Designing a minibinder for a carboxypeptidase regulatory-like domain

The target is a carboxypeptidase regulatory-like domain-containing protein from Flavobacteriia.

Target sequence: MRKLLTVLFLGSMALLSGCNRSEGNPEGTAIVYVVNSEGEPIQNALVQFISPDNSPNGIEVYKYTDIDGSAFVKWNYDIFVDVTATKGGFKGCNAIHIVPGETTTGNVIIKPFGSNSNGCP

Starting binder sequence: SLDEVAEALEERLEEAEEEEPSEEAVDEMDRLFQRARRVLRREMNRPRSERSERERRKIRRAYELTQAVNDAKVEVMRRLAQ

Predicted structure:
């Protein structure tokens, strides 16, 4: 019962926090889909969302893809993020623009290490 | 510039609609994709406090075209793989 009362008090403070719209930036969502050369989704790929050096309000997030090949990150700042996906000697890259209040998507094709046209520099 | 790369991306997408799948097309789209990423990264990392609505529109256009070229590249790869 004491834990439930604590939750109720925090819930009330959450309502006050809900009115605390500091900065005013709604959350942005970036979703990437990892695919192979045949267009098949790749589950359990490691996806790195890492902002370029010196980016303001930088991000560094690591996710594994779900059964549909997707991984996502949520961020409150307008930022351009480098994305790298790897699994089992396969690698691919993209970059995605996180925009507050919007959902942006992108595909990352992974190919064997050293392959051309995998989106990596 | 953002406008220059956006125009190049748009032109490349138009070419992709009419051409046969090929590894050369994939390579061309990938090179343009990488150029566009570099331009976008440079623009997004400029030390600025605010961006005008015009600047935001240019960034969005270039970004959307960059993703469209990447999607076209992936589709051509898929067709070559079948």
């Amino acid at each position: 019962m004491r834990k439930l009362l604590t939750v109720l008090f925090l819930g009330s403070m959450a309502l006050l926090s809900g009115c605390n719209r500091s900065e005013g930036n709604p959350e942005g969502t970036a979703i990437v889909y990892v695919v192979n050369s045949e267009g098949e989704p790749i589950q359990n790929a490691l996806v790195q969302f890492i902002s370029p050096d010196n980016s303001p309000n930088g991000i560094e997030v690591y996710k594994y893809t779900d059964i549909d090949g997707s991984a996502f990150v949520k961020w409150n700042y307008d930022i351009f993020v480098d994305v790298t996906a790897t699994k089992g000697g396969f690698k691919g890259c993209n970059a995605i623009h996180i925009v507050p209040g919007e959902t942006t998507t992108g595909n990352v094709i992974i190919k064997p290490f050293g392959s051309n046209s995998n989106g990596c520099p | 510039s953002l406008d220059e790369v956006a125009e190049a991306l748009e032109e490349r997408l138009e070419e992709a609609e009419e051409e046969e799948p090929s590894e050369e097309a994939v390579d061309e789209m990938d090179r343009l994709f990488q150029r566009a990423r570099r331009v976008l990264r440079r623009e997004m990392n400029r030390p600025r406090s605010e961006r005008s609505e015009r600047e935001r529109r240019k960034i969005r256009r270039a970004y959307e075209l960059t993703q469209a070229v990447n999607d076209a590249k992936v589709e051509v790869m898929r067709r070559l793989a079948q």

Every structure and every change in binding described here is a computed prediction, not a measurement.

Q: The first mutant changes Q to I at position 34, R to K at 37 and L to Y at 40, all in the binder's helix 2. Q34 hydrogen-bonds to the target backbone at G119 and C120. R37 forms a salt bridge with target D82, bonds to the backbone at N94 and G119, and lies against N94 and A95. L40 rests on target F80. Is the mutant expected to keep, gain or lose binding?

A: It is likely to keep it, and the starting design remains the current lead. I34 lies against target G119 and P121. K37 holds the G119 bond and still touches N94 and A95, but loses the salt bridge and the N94 bond. Y40 adds a hydrogen bond to target H97, while binder Y63 leaves F80. Gains and losses may cancel.

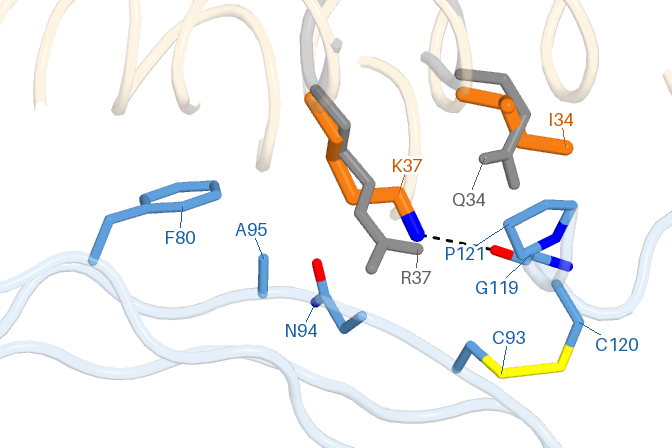
R to K at 37 and Q to I at 34 near target N94, A95 and G119, with old side chains gray, new ones orange and target residues blue. Here and below, any dashes link polar atoms that lie close in one sampled model; a bond that most other predictions lack is treated as absent in the text.

Q: Binder N70, in helix 3, hydrogen-bonds to the backbone of target N107. Is N to G at position 70 a neutral change?

A: No, it is predicted to be highly detrimental and is dropped. The mutant cannot be placed reliably on the target. Glycine removes the bonding amide and tends to loosen helices, and either effect could be responsible.

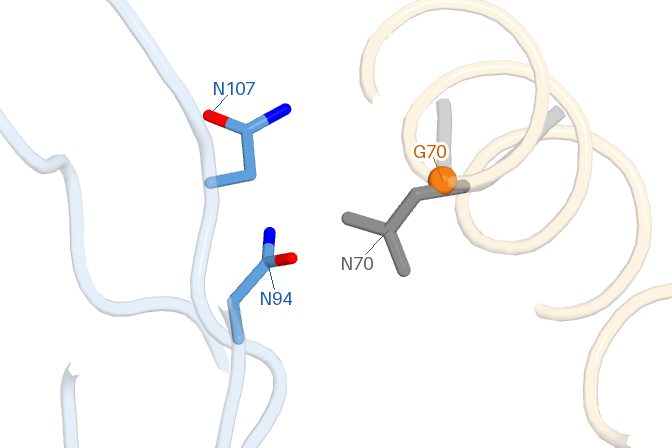
N to G at 70, beside target N94 and N107.

Q: Binder D27 in helix 2 hydrogen-bonds to target S117, Q34 to the G119 and C120 backbone, and Q67 in helix 3 to N94 and the A95 backbone. Are D to N at position 27, Q to E at 34 and Q to M at 67 favourable together?

A: No, they are predicted to be very unfavourable, with no trustworthy placement, and are discarded. Glutamate and methionine cannot donate hydrogen bonds as glutamine does, which may matter, but no single mutation can be blamed.

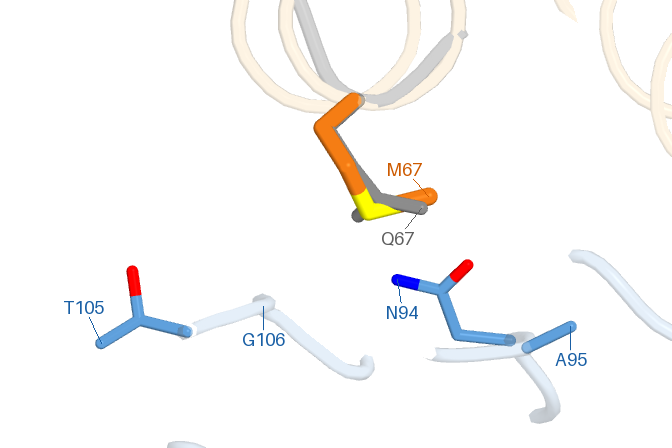
Q to M at 67, overlaid on the lead's pose near target N94, A95, T105 and G106.

Q: Binder M44, in helix 2, lies against target F80 and H97. Does M to R at position 44 outperform the current lead?

A: No, it underperforms by a wide predicted margin and is dropped. R44 keeps F80 but loses H97, and binder R41 comes away from target P52 and F80. A charge probably suits this aromatic patch poorly, especially one helical turn from another arginine.

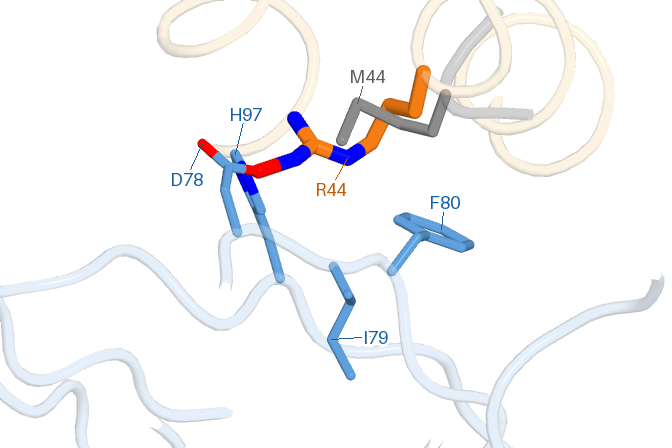
M to R at 44, with target D78, F80 and H97.

Q: Binder E17, in helix 1, has no lasting contact with the target. Does E to A at position 17 leave binding better or worse?

A: Neither; predicted binding looks about equal, and the lead stands. A17 also stays clear of the target, so there is presumably little to gain or lose.

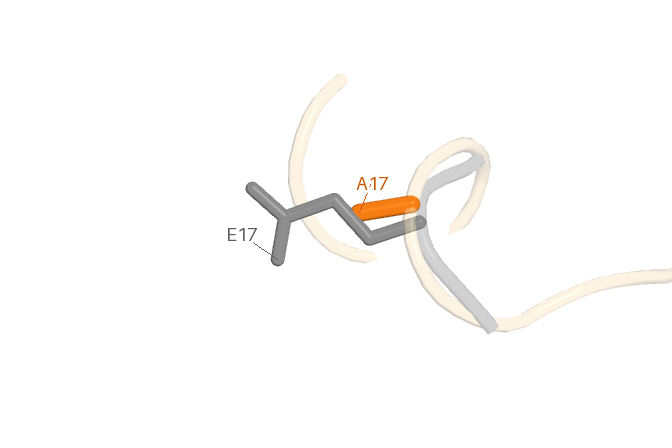
E to A at 17, with no target residue near enough to draw.

Q: Binder R41, in helix 2, touches target P52 and F80 and forms a salt bridge with D82. Is R to F at position 41 a good or a bad idea?

A: Neither, really. Modelled binding holds steady, and the mutation is not kept. F41 spreads over target P52, F80, V81, D82 and A95, and binder M44 reaches D78. However, the salt bridge goes and binder R37 loses target N94. Broader packing seems to offset the lost polar contacts.

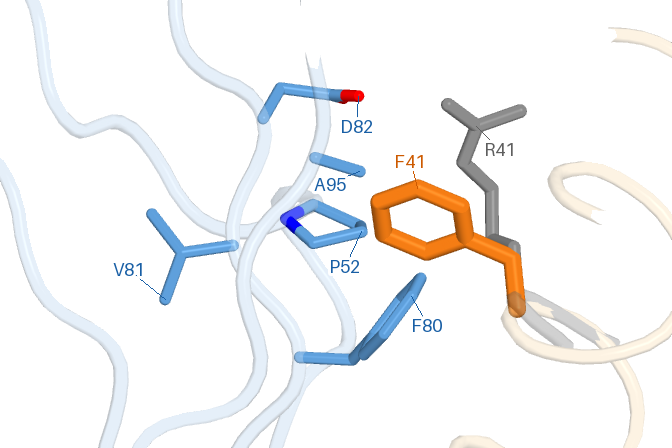
R to F at 41, with target P52, F80, V81, D82 and A95.

Q: Binder R78, late in helix 3, lies along target E38 and G39. Should R to M at position 78 keep, gain or lose binding?

A: It is expected to keep it, so the lead is unchanged. M78 touches the same residues, although binder D30 loses its bond to target G119. The long side chain appears to serve here without its charge.

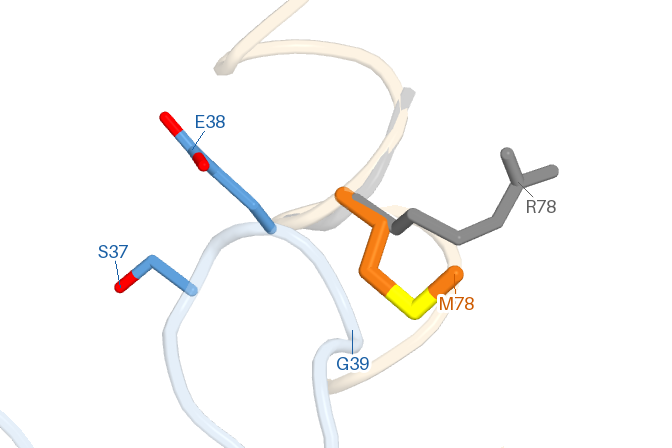
R to M at 78, beside target S37, E38 and G39.

Q: Binder V74, in helix 3, rests on target I109. Is V to I at position 74 neutral for binding?

A: No, it is predicted to be beneficial, and this mutant becomes the current lead. I74 keeps target I109 and also reaches N107. Its extra carbon probably fills space against the target strand while preserving valine's branched, nonpolar character.

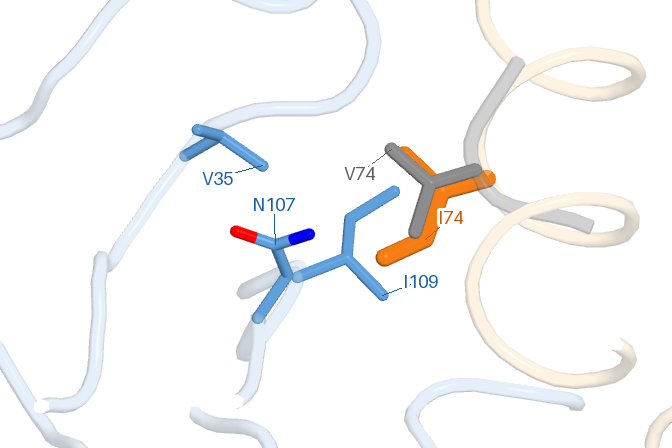
V to I at 74, with target V35, N107 and I109.

Q: In this lead, binder Q34 bonds to the target's G119 backbone, R37 engages D82, N94, A95 and G119, and N45 in helix 2 bonds to S55. Are Q to A at position 34, R to E at 37 and N to S at 45 a favourable set?

A: No, the prediction is strongly unfavourable, and the lead stays. The binder sits differently, and none of the new residues holds a steady target contact. A negative charge near target D82 and backbone carbonyls is a plausible cause, though it is not tested alone.

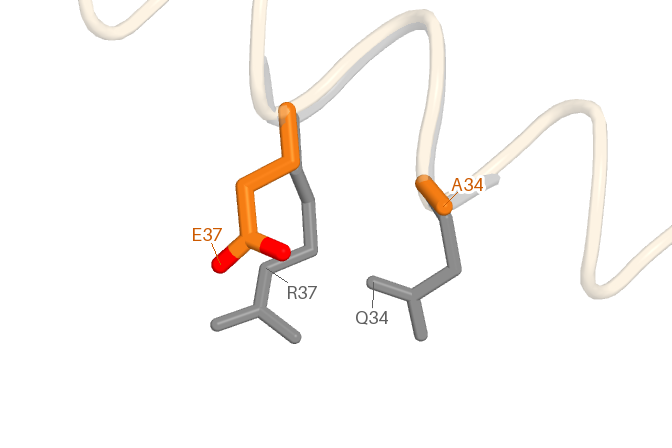
R to E at 37 and Q to A at 34 in the superimposed designs, with no target residue near enough to draw.

Q: Binder R37 again reaches target D82, N94, A95 and G119, Q67 bonds to N94 and A95, and K73 in helix 3 bonds to the S117 backbone. Does a mutant with R to Y at position 37, Q to R at 67 and K to P at 73 outperform the current lead?

A: No, it is predicted to fall far short and is discarded. No dependable complex emerges. Proline could disrupt helix 3, and the other side chains may fit poorly around target N94, but these effects cannot be separated.

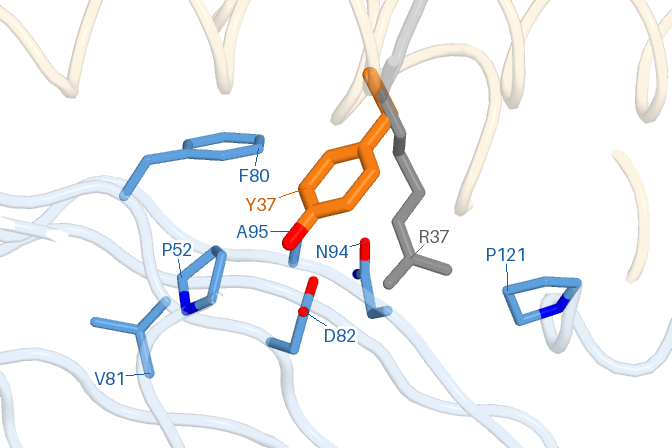
R to Y at 37, overlaid on the lead's pose near target F80, D82, N94 and A95.

Q: Binder F33, in helix 2, lies against target N94 and G119, N45 bonds to S55, and M77 in helix 3 touches I109, K111 and S117. Do F to H at position 33, N to A at 45 and M to V at 77 leave binding better or worse?

A: Better, by prediction, and all three pass into the current lead. H33 both touches and hydrogen-bonds to target N94, while A45 makes no lasting contact. V77 keeps target I109 and K111 and exchanges S117 for S37. Binder R48 gains a salt bridge with target D78, although binder R37 loses its bonds to D82 and N94, and Q34 now only touches G119. A polar ring may suit target N94 better than phenylalanine does, but the credit belongs to the set.

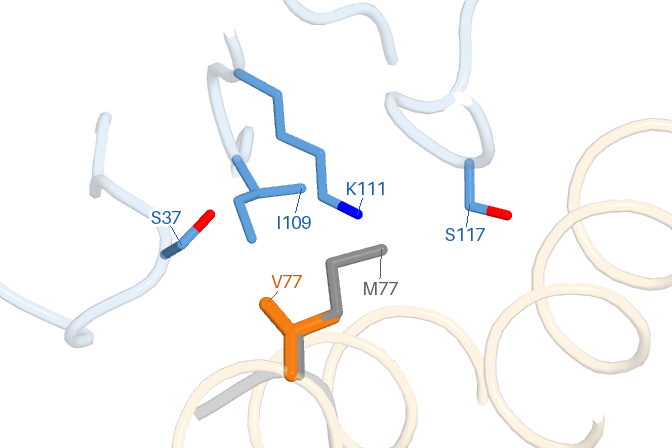
M to V at 77, with target S37, I109, K111 and S117.

Q: Binder L40 rests on target F80, D71 in helix 3 bonds to N107, and V77 touches S37, I109 and K111. Is it a good or a bad idea to combine L to R at position 40, D to L at 71 and V to I at 77?

A: A bad idea; predicted binding drops sharply, and the lead stands. The mutant finds no credible position on the target. Arginine beside target F80 recalls the result at binder position 44, though the other mutations may contribute.

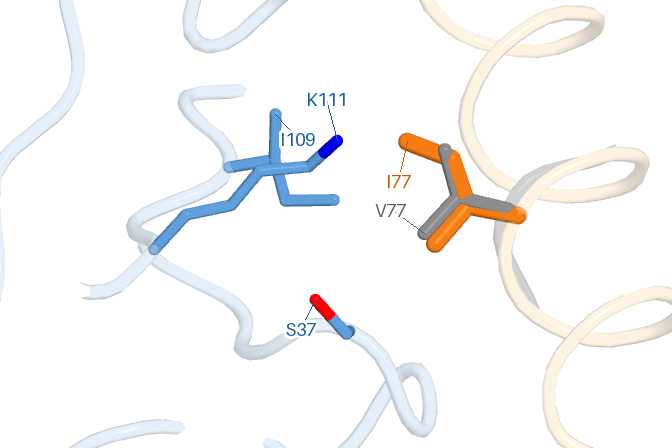
V to I at 77, overlaid on the lead's pose near target S37, I109 and K111.

Q: Binder R37 now touches target F80, N94 and A95 and bonds to G119. R41 meets target P52, F80 and D82, and M44 meets F80 and H97. With R to D at position 37, R to L at 41 and M to I at 44, is binding kept, gained or lost?

A: Much of it is likely to be lost, so the mutant is dropped. The binder relocates: D37 grazes target Y64, L41 lies against it, and I44 meets Y62 and Y64. Changing all three probably spoils the fit around target F80, with an acid at binder position 37 again a suspect.

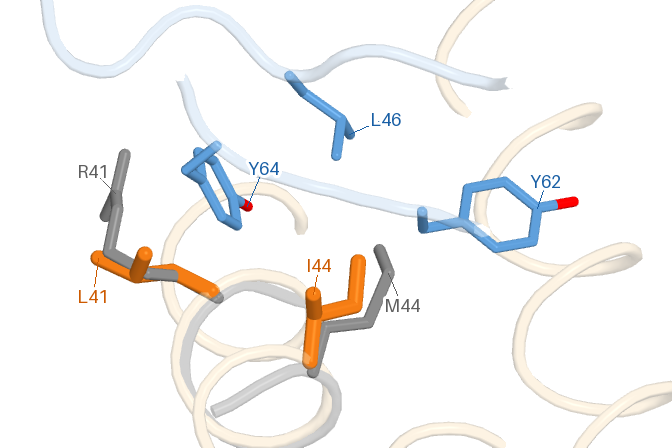
M to I at 44 and R to L at 41 in the superimposed designs, with target L46, Y62 and Y64.

Q: Binder R41 still touches target P52 and F80 and pairs with D82. Is R to V at position 41 neutral on its own?

A: Yes, it is predicted to be neutral and is not adopted. V41 keeps target P52 and F80 without the salt bridge. Together with the phenylalanine result, this suggests that the charge is dispensable.

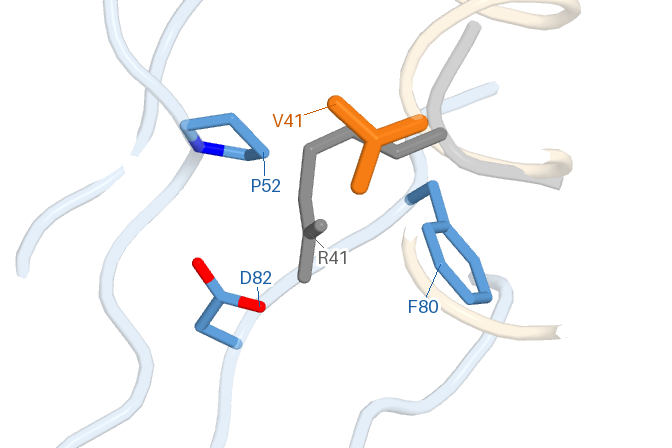
R to V at 41, with target P52, F80 and D82.

Q: Binder R51, in the loop between helices 2 and 3, forms a salt bridge with target D78. Is R to Q at position 51 favourable?

A: It is modelled as neither favourable nor harmful, and the lead stays. Q51 has no steady target contact. An exposed salt bridge may be worth little, particularly when binder R48 also pairs with D78.

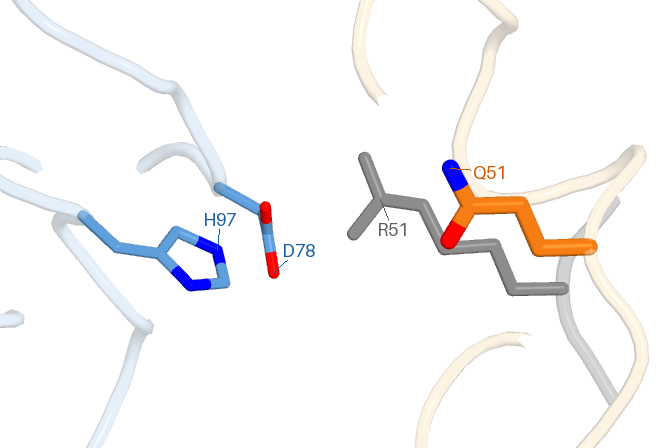
R to Q at 51, near target D78 and H97.

Q: Binder D30, in helix 2, touches target S117 and bonds to the G119 backbone. Q34 touches target G119 and bonds to C120, and R48 in the loop touches P100 and pairs with D78. Does D to Y at position 30, with Q to L at 34 and R to K at 48, outperform the current lead?

A: No, predicted performance is on par, and the lead is retained. Y30 covers target S117 and G119 and bonds to the C120 backbone, while L34 meets P121. K48 touches target D78 without a salt bridge, and binder H33 loses its packing against N94. The target's terminal loop seems to accept different kinds of side chain.

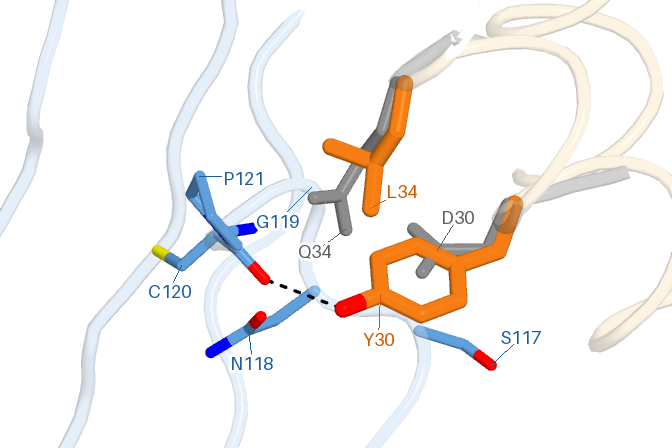
D to Y at 30 and Q to L at 34, along target S117 to P121.

Q: Binder R48 meets target D78 and P100, Q67 bonds to N94 and A95, and D71 bonds to N107. Do R to L at position 48, Q to E at 67 and D to P at 71 leave binding better or worse?

A: Neither; computed binding is about equal, and the lead stands. L48 rests against target D78, E67 only brushes N94, A95 and T105 to N107, and P71 skims N107. Binder R51 and R60 lose salt bridges to target D78 and E102, and H33 loses its packing against N94. In return, binder N70 and K73 reach target I109, and R37 regains its N94 bond. These contacts do not fully explain why a mid-helix proline is tolerated.

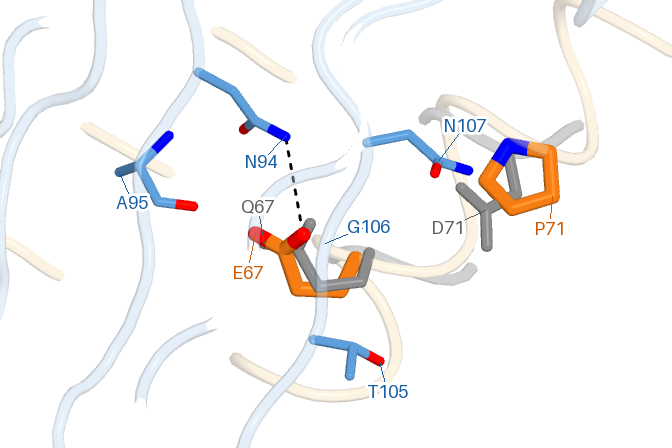
Q to E at 67 and D to P at 71, with target N94, A95 and T105 to N107.

Q: Binder Y63, in helix 3, lies against target F80, I96 and H97 and bonds to the H97 backbone. Is Y to T at position 63 a good or a bad idea?

A: Neither, really. Predicted binding holds steady, and the mutation is not kept. T63 makes only faint contact with target H97, and the contacts do not explain why losing the ring costs so little.

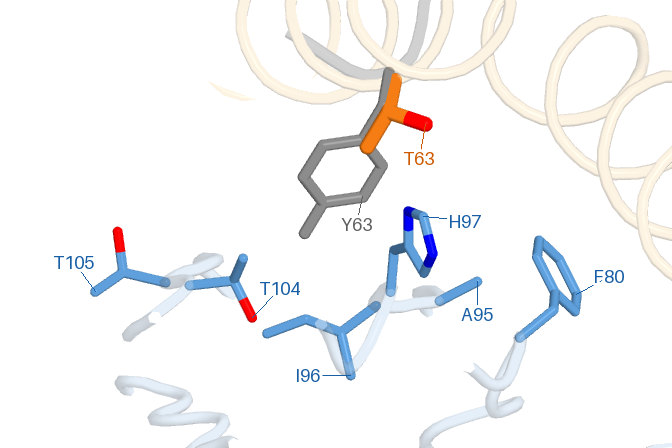
Y to T at 63, with target F80, I96 and H97.

The best design overall is predicted to bind far better than the start, with a confidently modelled interface. It carries F to H at position 33, N to A at 45, V to I at 74 and M to V at 77.

Final sequence: SLDEVAEALEERLEEAEEEEPSEEAVDEMDRLHQRARRVLRREMARPRSERSERERRKIRRAYELTQAVNDAKIEVVRRLAQ

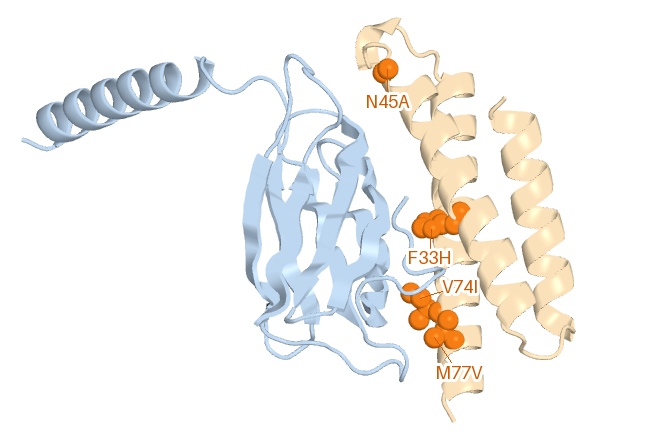
The final complex, with the target pale blue, the binder pale orange and side chains that differ from the start as orange spheres.

The predictions favor a binder whose helices 2 and 3 cover the target from F80 and H97, across N94, to N107 and I109. The clearest single-mutation evidence supports methionine at binder position 44 against target F80 and H97, asparagine at 70 bonding to the N107 backbone, and isoleucine at 74 against N107 and I109. Evidence from combined mutations supports histidine at 33 facing target N94, valine at 77 against I109, arginine or lysine at 37, and leucine or tyrosine at 40.

Binder positions 41, 51, 63 and 78 tolerate substitution, and several salt bridges appear optional. The predictions argue against arginine at 44 and glycine at 70, and less certainly against an acid or tyrosine at 37, arginine at 40 and proline at 73.